# Mutating a minibinder against a ricin B-type lectin domain

The target is the ricin B-type lectin domain of polypeptide N-acetylgalactosaminyltransferase 11 from Xenopus tropicalis.

Target sequence: RPKILQRGRLINMQTNRCLVAQGHPSQKGGLVVAKECDYNDSEQVWSYNEEHELILSNLLCLDMSETRSSDPPRLMKCHGSGGSQQWVFGKSNRLYQVSVGQCLKLVDPMSRKGYVSMAICDGSPSQQWHLE

Starting minibinder: MEVRGEITAMDRDTPAPQVQIRDDRTGEALDAYISEDDLARVQKGDRLTFELRDAPGRFHPVVERVRR

Here is the predicted structure of the unmutated complex.
Amino acid sequence: RPKILQRGRLINMQTNRCLVAQGHPSQKGGLVVAKECDYNDSEQVWSYNEEHELILSNLLCLDMSETRSSDPPRLMKCHGSGGSQQWVFGKSNRLYQVSVGQCLKLVDPMSRKGYVSMAICDGSPSQQWHLE
Amino acid sequence: MEVRGEITAMDRDTPAPQVQIRDDRTGEALDAYISEDDLARVQKGDRLTFELRDAPGRFHPVVERVRR
């Protein structure tokens, strides 16, 4: 029931790629990667709500669990308890994860794999994201 | 434990101040949480000795002390 503040594709501003599920968006524990945007694919759309959750395709939340490596974030059932599922957009277009205290980064803009990780927030182009 | 290394990245402006340290011995980087007080006394490129403490339940160790 949290109010949706914004819906859109989560775009890496360095590459104009969309953050999407690596596999099926309903797969718990699945990775996310930055791939070419497909504006005919509604499963690439995120909802950002007032609990600061990022929900892919109205299915799963982007999550940084303390029981896993700090790299990378994964799709998990939305729990509504904050922390590991709280994401904050900020200055320099950063996307900040509250529990790890780091920013989402596209690891290698030249790789078609599109892997992402968490990194110390430094405002670099690879850490710049826009919900549109 | 102790790491002698260079500060290669810093976060001064989020709620969780951190540094990245490149270990002189291994060439590998590690991230660590750091107090605002210690962070104010260091700069990117500084080569220092960091006393680190494992922090159960957190993603990275914590800098307990910075020495020249």
């Amino acid at each position: 029931r949290p109010k949706i503040l914004q819906r859109g594709r989560l775009i890496n501003m360095q590459t104009n790629r969309c953050l999407v599920a690596q596999g099926h968006p309903s797969q718990k524990g699945g990775l996310v990667v930055a791939k070419e945007c497909d504006y005919n694919d509604s499963e690439q759309v995120w909802s950002y709500n007032e609990e600061h959750e990022l929900i892919l395709s109205n299915l799963l939340c982007l999550d940084m669990s303390e029981t896993r490596s700090s790299d990378p974030p994964r799709l998990m059932k939305c729990h509504g308890s904050g922390g590991s599922q709280q994401w904050v957009f900020g200055k320099s277009n950063r996307l900040y994860q509250v529990s790890v205290g780091q920013c989402l980064k596209l690891v290698d803009p030249m790789s078609r794999k599109g892997y992402v990780s968490m990194a110390i927030c430094d405002g670099s182009p690879s850490q710049q994201w826009h919900l549109e | 434990m102790e790491v002698r290394g260079e500060i290669t990245a810093m976060d001064r402006d989020t709620p969780a101040p951190q540094v990245q340290i490149r270990d002189d011995r291994t060439g590998e980087a590690l991230d660590a949480y750091i107090s605002e007080d210690d962070l104010a006394r260091v700069q990117k490129g500084d080569r220092l000795t960091f006393e680190l403490r494992d922090a159960p339940g957190r993603f990275h160790p914590v800098v307990e002390r910075v020495r020249r």

Nobody has measured binding here; every structure and every effect described is a computed prediction.

## D11->N

The binder's D11 sits in a loop and only grazes the target's G101, I120 and C121. Swapping its carboxylate for an amide leaves predicted binding essentially unchanged, so the starting design remains the incumbent.

N11 settles against target I120 and C121. Elsewhere, binder D13 gains a backbone hydrogen bond to target R94, while binder Y33 loses its bond to the target's V100 backbone. These shifts may simply cancel.

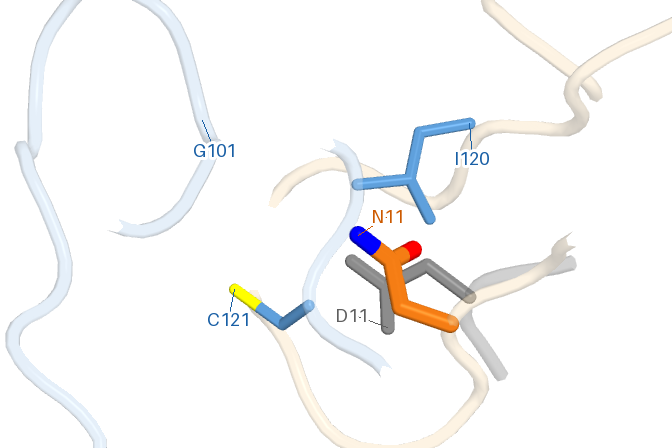
D11->N beside target G101, I120 and C121, with the old side chain in gray, the new one in orange and target residues in blue. Throughout, dashed lines are the polar contacts of just the one model drawn; the text follows the consensus of the predictions, so the two can differ.

## D13->Y + Y33->E + G57->Y

Loop residue D13 forms salt bridges with the target's K91 and R94. Y33, on the binder's third strand, hydrogen-bonds to the target's V100 backbone, and loop residue G57 brushes target E66. The calculation disfavors this mutant.

It yields no reliable complex to inspect. Losing the charge pairing at position 13 is a plausible cause, but the three mutations cannot be separated.

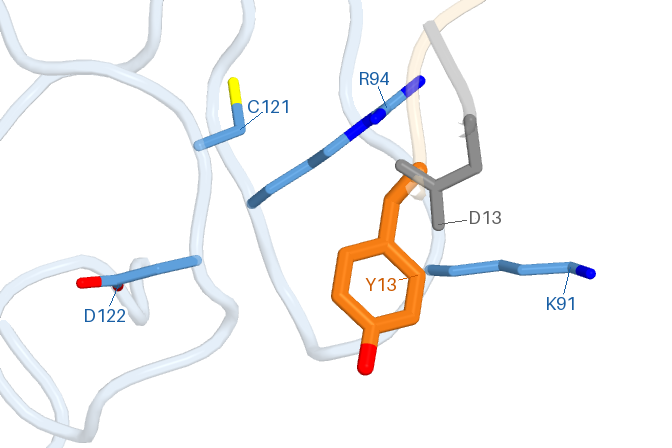
D13->Y with target K91, R94, C121 and D122.

## R25->A

R25 lies in a binder loop and makes no persistent contact with the target. With alanine there, predicted binding is about the same, and the incumbent stays.

A25 does not engage the target either, which suggests that this position contributes little to recognition.

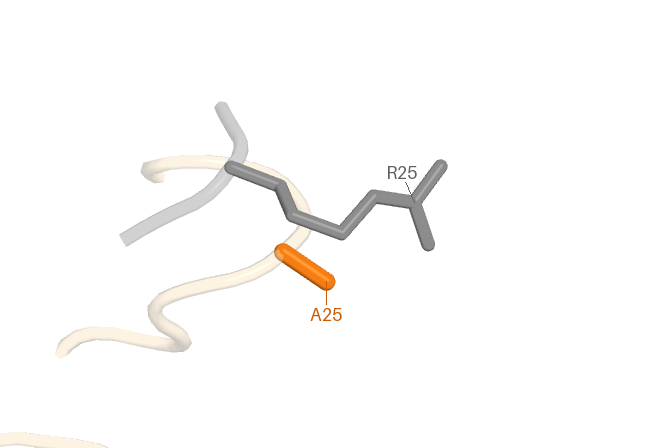
R25->A, with no target residue near enough to draw.

## D31->N + Y33->Q + F59->K

On the binder's third strand, D31 hydrogen-bonds to target Q102 and rests on I120, while Y33 bonds to the target's V100 backbone. Loop residue F59 lies across target M64, S65, E66 and V100. Replacing all three reduces predicted binding.

The mutant cannot be placed with confidence. Lysine may be costly to bury against methionine and valine, though the strand mutations could matter as much.

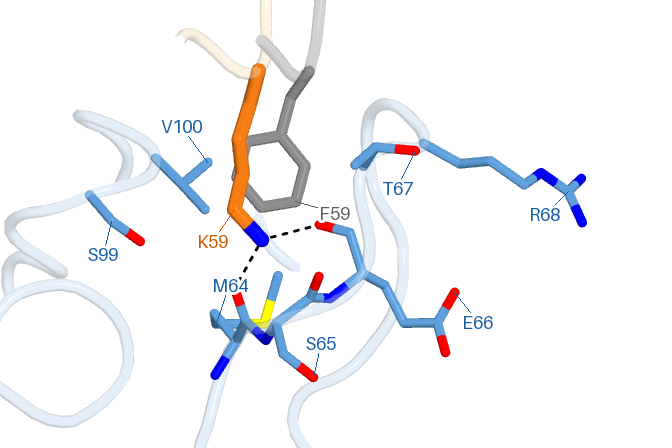
F59->K among target M64, S65, E66, T67, R68, S99 and V100.

## D11->E

This mutation lengthens the binder's D11, which skims target G101, I120 and C121, by one methylene. Glutamate is disfavored by the calculation.

No dependable binding mode emerges. Since aspartate has the same charge and the similarly sized asparagine is tolerated, I suspect the extra length is the problem.

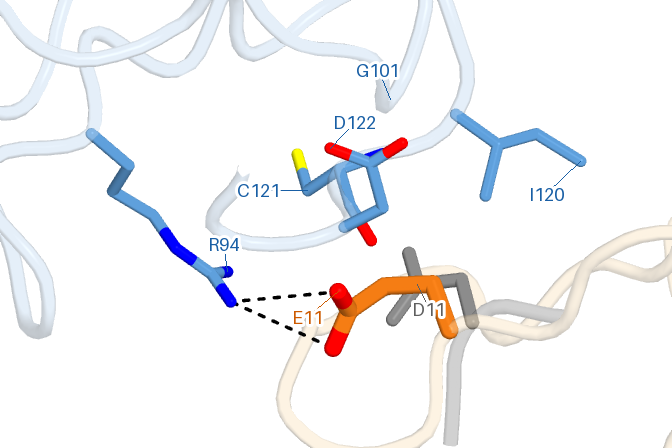
D11->E near target R94, G101, I120, C121 and D122.

## D13->A + T14->L

In the incumbent, D13 pairs with target K91 and R94, and its loop neighbor T14 nestles against target Y96 and C121. Predicted binding is reduced for the double mutant.

Its position on the target is uncertain. Alanine cannot form the salt bridges, and leucine may be too bulky for the threonine's place; either could account for the loss.

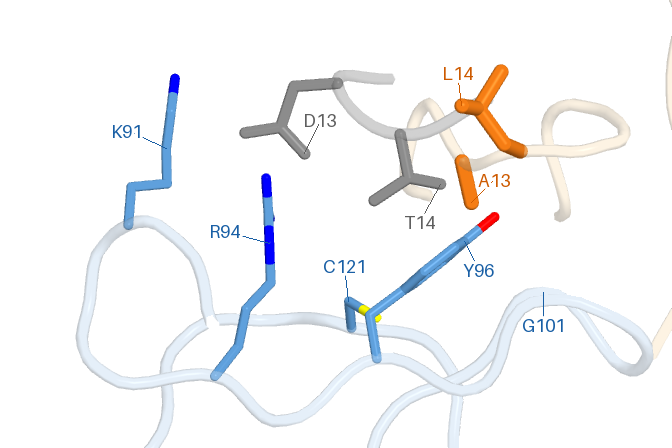
D13->A + T14->L superposed on the incumbent's pose, with target K91, R94, Y96, G101 and C121.

## Y33->H

Here the binder's Y33, which hydrogen-bonds to the backbone of target V100, is mutated alone. The calculation is largely indifferent, and tyrosine is kept.

The shorter histidine makes no lasting target contact, while binder F59 picks up target S69. The tyrosine's hydrogen bond therefore looks dispensable, as it does in the D11->N mutant.

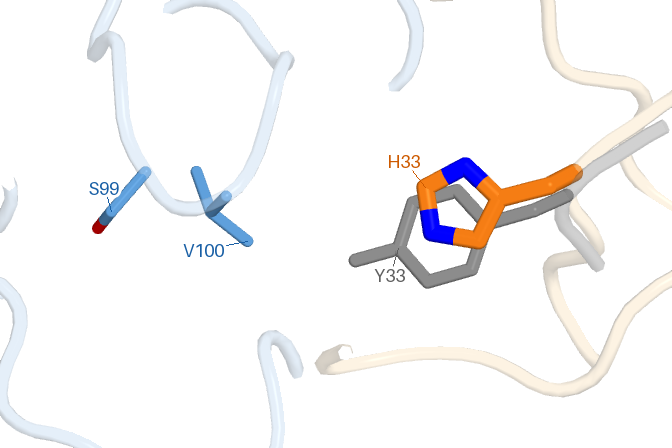
Y33->H alongside target S99 and V100.

## V3->I + F59->A

V3, on the binder's first strand, has no stable target contact, whereas F59 covers target M64, S65, E66 and V100. The calculation favors the pair, and this mutant becomes the incumbent.

I3 stays out of the interface, and A59 retains only target V100. Binder A9 now meets target I120, and binder H60 gains a hydrogen bond to the V100 backbone as Y33 loses its own. Binder Q18 also stops packing against target Q102.

These contacts do not clearly explain the gain. Removing the ring may let the loop resettle, or isoleucine may fill out the binder's own fold, but neither mutation is tested alone.

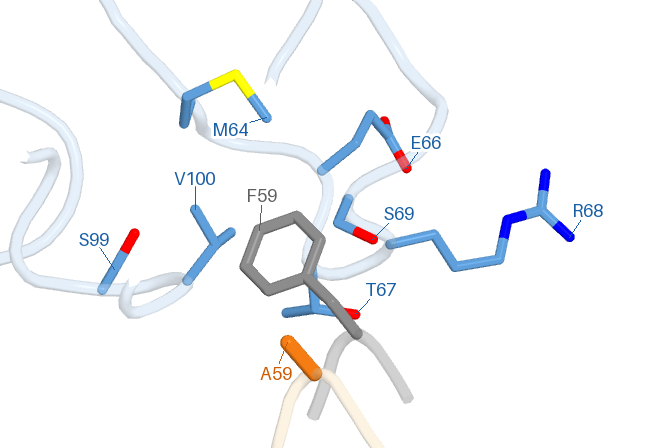
F59->A with target M64, E66, T67, R68, S69, S99 and V100.

## H60->F

The binder's loop residue H60 touches target S69 and hydrogen-bonds to both Q102 and the backbone of V100. Phenylalanine improves predicted binding and is carried forward with I3 and A59.

F60 gives up those hydrogen bonds and lies against target S69, V100 and Q102. Binder Y33 recovers its bond to V100, and binder A9 leaves target I120. Hydrogen bonds at an interface must repay the cost of shedding water, so a nonpolar ring of similar size may be the better bargain here.

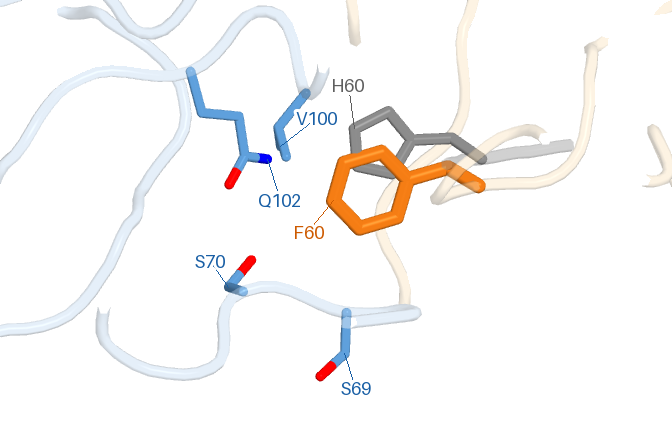
H60->F next to target S69, S70, V100 and Q102.

## T14->E

The binder's T14 presses its short, branched side chain against target Y96 and C121. With glutamate in its place, predicted binding is reduced, so threonine stays.

The contacts alone would suggest otherwise. E14 keeps both partners and adds a salt bridge to target R94, while binder A59 gains packing and a backbone-to-backbone hydrogen bond with target T67. Binder F60, however, loses target V100. That loss, or the cost of partly burying a second acid beside D13, may outweigh the additions.

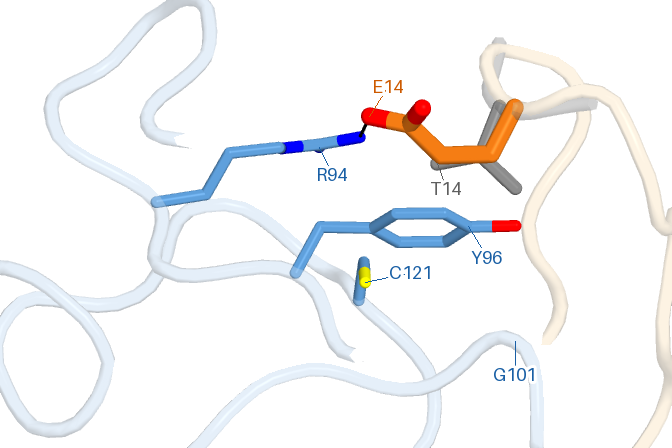
T14->E with target R94, Y96, G101 and C121.

## Q18->S

From the binder's second strand, Q18 hydrogen-bonds to the target's V100 and G101 backbone and to Q102, and it leans on I120. Serine is strongly disfavored by the calculation.

No convincing complex remains, and this single mutation is responsible. Glutamine carries both a donor and an acceptor at the end of a long side chain, and serine is probably too short to reach the same partners.

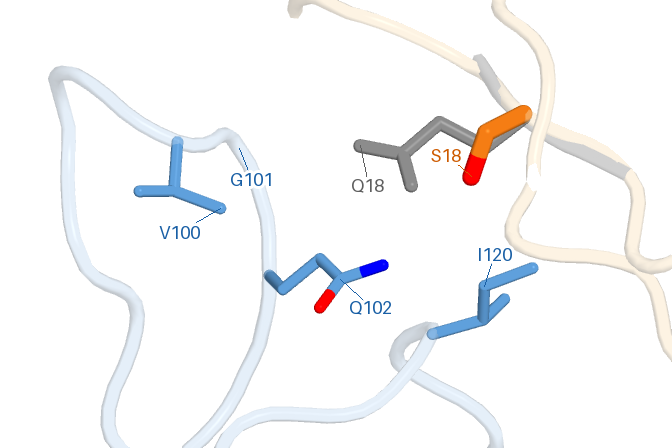
Q18->S overlaid on the incumbent's pose, with target V100, G101, Q102 and I120.

## T14->D + A16->W + Q18->N

Binder T14 contacts target Y96 and C121, and A16, in the same loop, just reaches target Y96 and G101. Binder Q18 supplies the hydrogen bonds to target V100, G101 and Q102. Together these mutations sharply reduce predicted binding.

The model finds no trustworthy placement. Asparagine keeps the amide but shortens its reach, which would fit the serine result. The added acid or the bulky tryptophan could also be to blame.

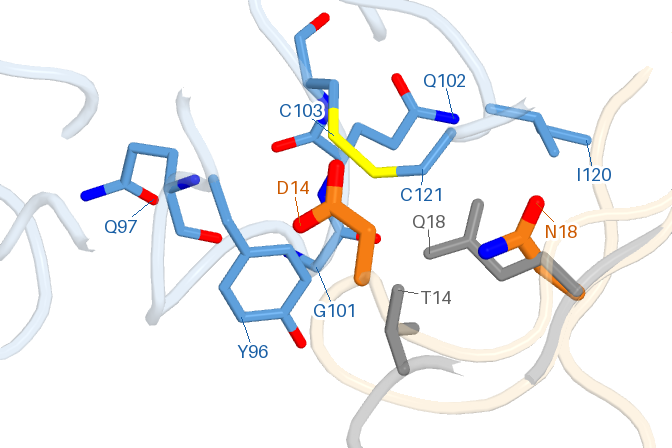
T14->D + Q18->N mapped onto the incumbent's pose, with target Y96, Q97, G101, Q102, C103, I120 and C121.

## A16->N + Q20->Y + F60->S

The binder's A16 lightly touches target Y96 and G101, and its second-strand Q20 grazes target I120. Binder F60 sits against target S69, V100 and Q102. The calculation disfavors this combination by a wide margin.

The binding mode is unresolved. Serine would forfeit most of the ring's packing, but crowding from the larger residues at 16 and 20 is also possible.

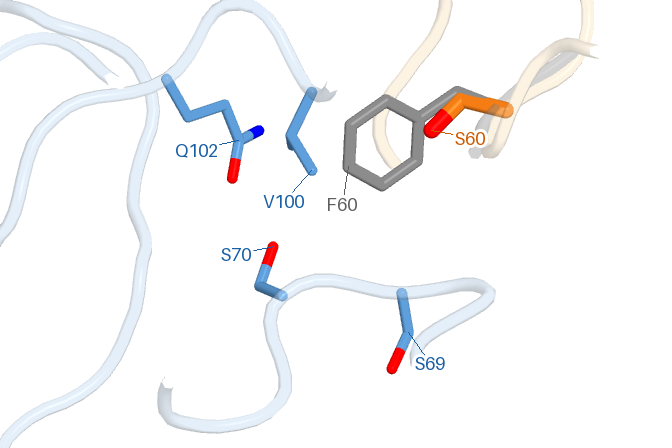
F60->S placed on the incumbent's pose, with target S69, S70, V100 and Q102.

## D11->N + P17->R + A59->F

All three positions lie in binder loops. D11 skirts target G101, I120 and C121, P17 has no consistent partner, and A59 touches only target V100. Predicted binding is greatly improved, and this mutant takes over as the incumbent.

N11 rests on target C121 and hydrogen-bonds to its backbone, while R17 makes no persistent contact. The restored F59 spreads over target M64, S65, E66, T67, S99 and V100. Binder A9 and A16 close in on target I120 and G101, respectively, although Q18 loses its bond to the target's G101 backbone and Y33 its bond to V100.

Context seems to matter, since D11->N is neutral in the starting design and F59 is absent from an earlier favored mutant. The ring may fit better with F60 beside it, and replacing proline may free the backbone to reposition N11. No single mutation can be given the credit.

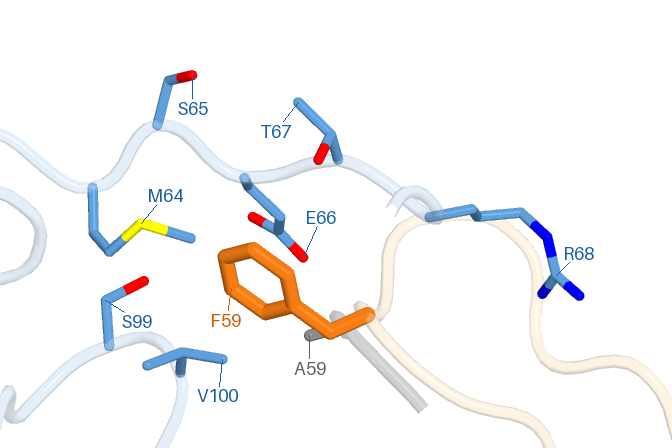
A59->F amid target M64, S65, E66, T67, R68, S99 and V100.

## D13->W

The incumbent's D13 still bridges target K91 and R94. Putting tryptophan there greatly reduces predicted binding.

The mutant has no well-defined pose. A large neutral ring cannot pair with the basic side chains and may also crowd them. The disfavored mutants containing tyrosine or alanine here are consistent with a need for the acid, though both carry other mutations.

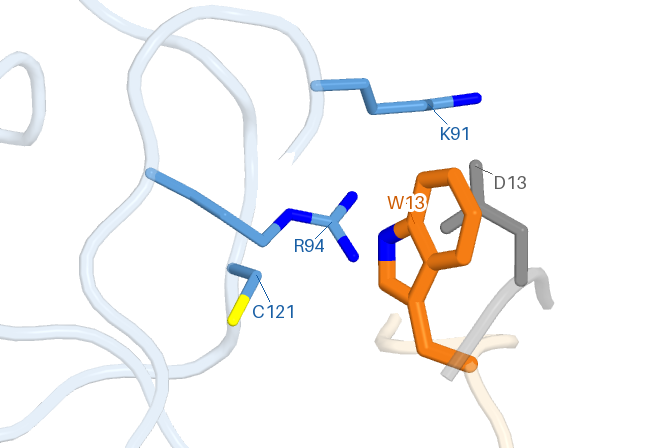
D13->W superposed on the incumbent's pose, with target K91, R94 and C121.

## R58->K

Binder loop residue R58 makes only glancing contact with target E66 and T67. Predicted binding is effectively unchanged by lysine, and arginine is retained.

K58 has no steady partner, and binder D13 gains some packing against target K91. Exchanging one positive side chain for another at the rim probably disturbs little.

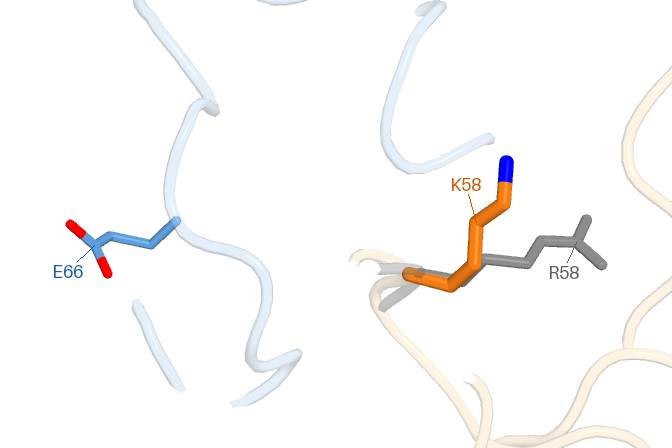
R58->K near target E66.

## The final design and what the target wants

The best design is the D11->N + P17->R + A59->F mutant, whose predicted binding is greatly improved over the start. With position 59 back to phenylalanine, its net mutations are V3->I + D11->N + P17->R + H60->F.

Final minibinder: MEIRGEITAMNRDTPARQVQIRDDRTGEALDAYISEDDLARVQKGDRLTFELRDAPGRFFPVVERVRR

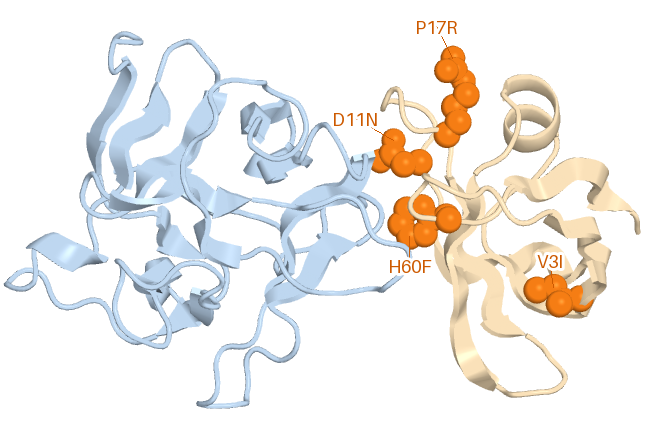
The final complex, with the target in pale blue, the binder in pale orange and the side chains that differ from the start as orange spheres.

The predictions favor a binder with polar anchors flanked by close packing. The best-supported anchors are an aspartate at 13, facing target K91 and R94, and a glutamine at 18, reaching target Q102 and the V100 backbone. Binder D31 also bonds to Q102 and rests on I120, though it is never tested alone.

For packing, the calculation favors phenylalanine over histidine at 60, against target V100 and Q102. The best design has another phenylalanine at 59, covering the target's M64 to T67 loop along with S99 and V100, but its benefit may depend on its neighbors. Compact binder residues A9, N11, T14, P15 and A16 fit around target Y96, G101, I120 and C121.

The predictions argue against shortening Q18, replacing D13 with a bulky neutral residue, or placing glutamate at 11 or 14, even where it adds a salt bridge. Binder positions 25, 33 and 58 tolerate the single mutations tried, with no predicted gain.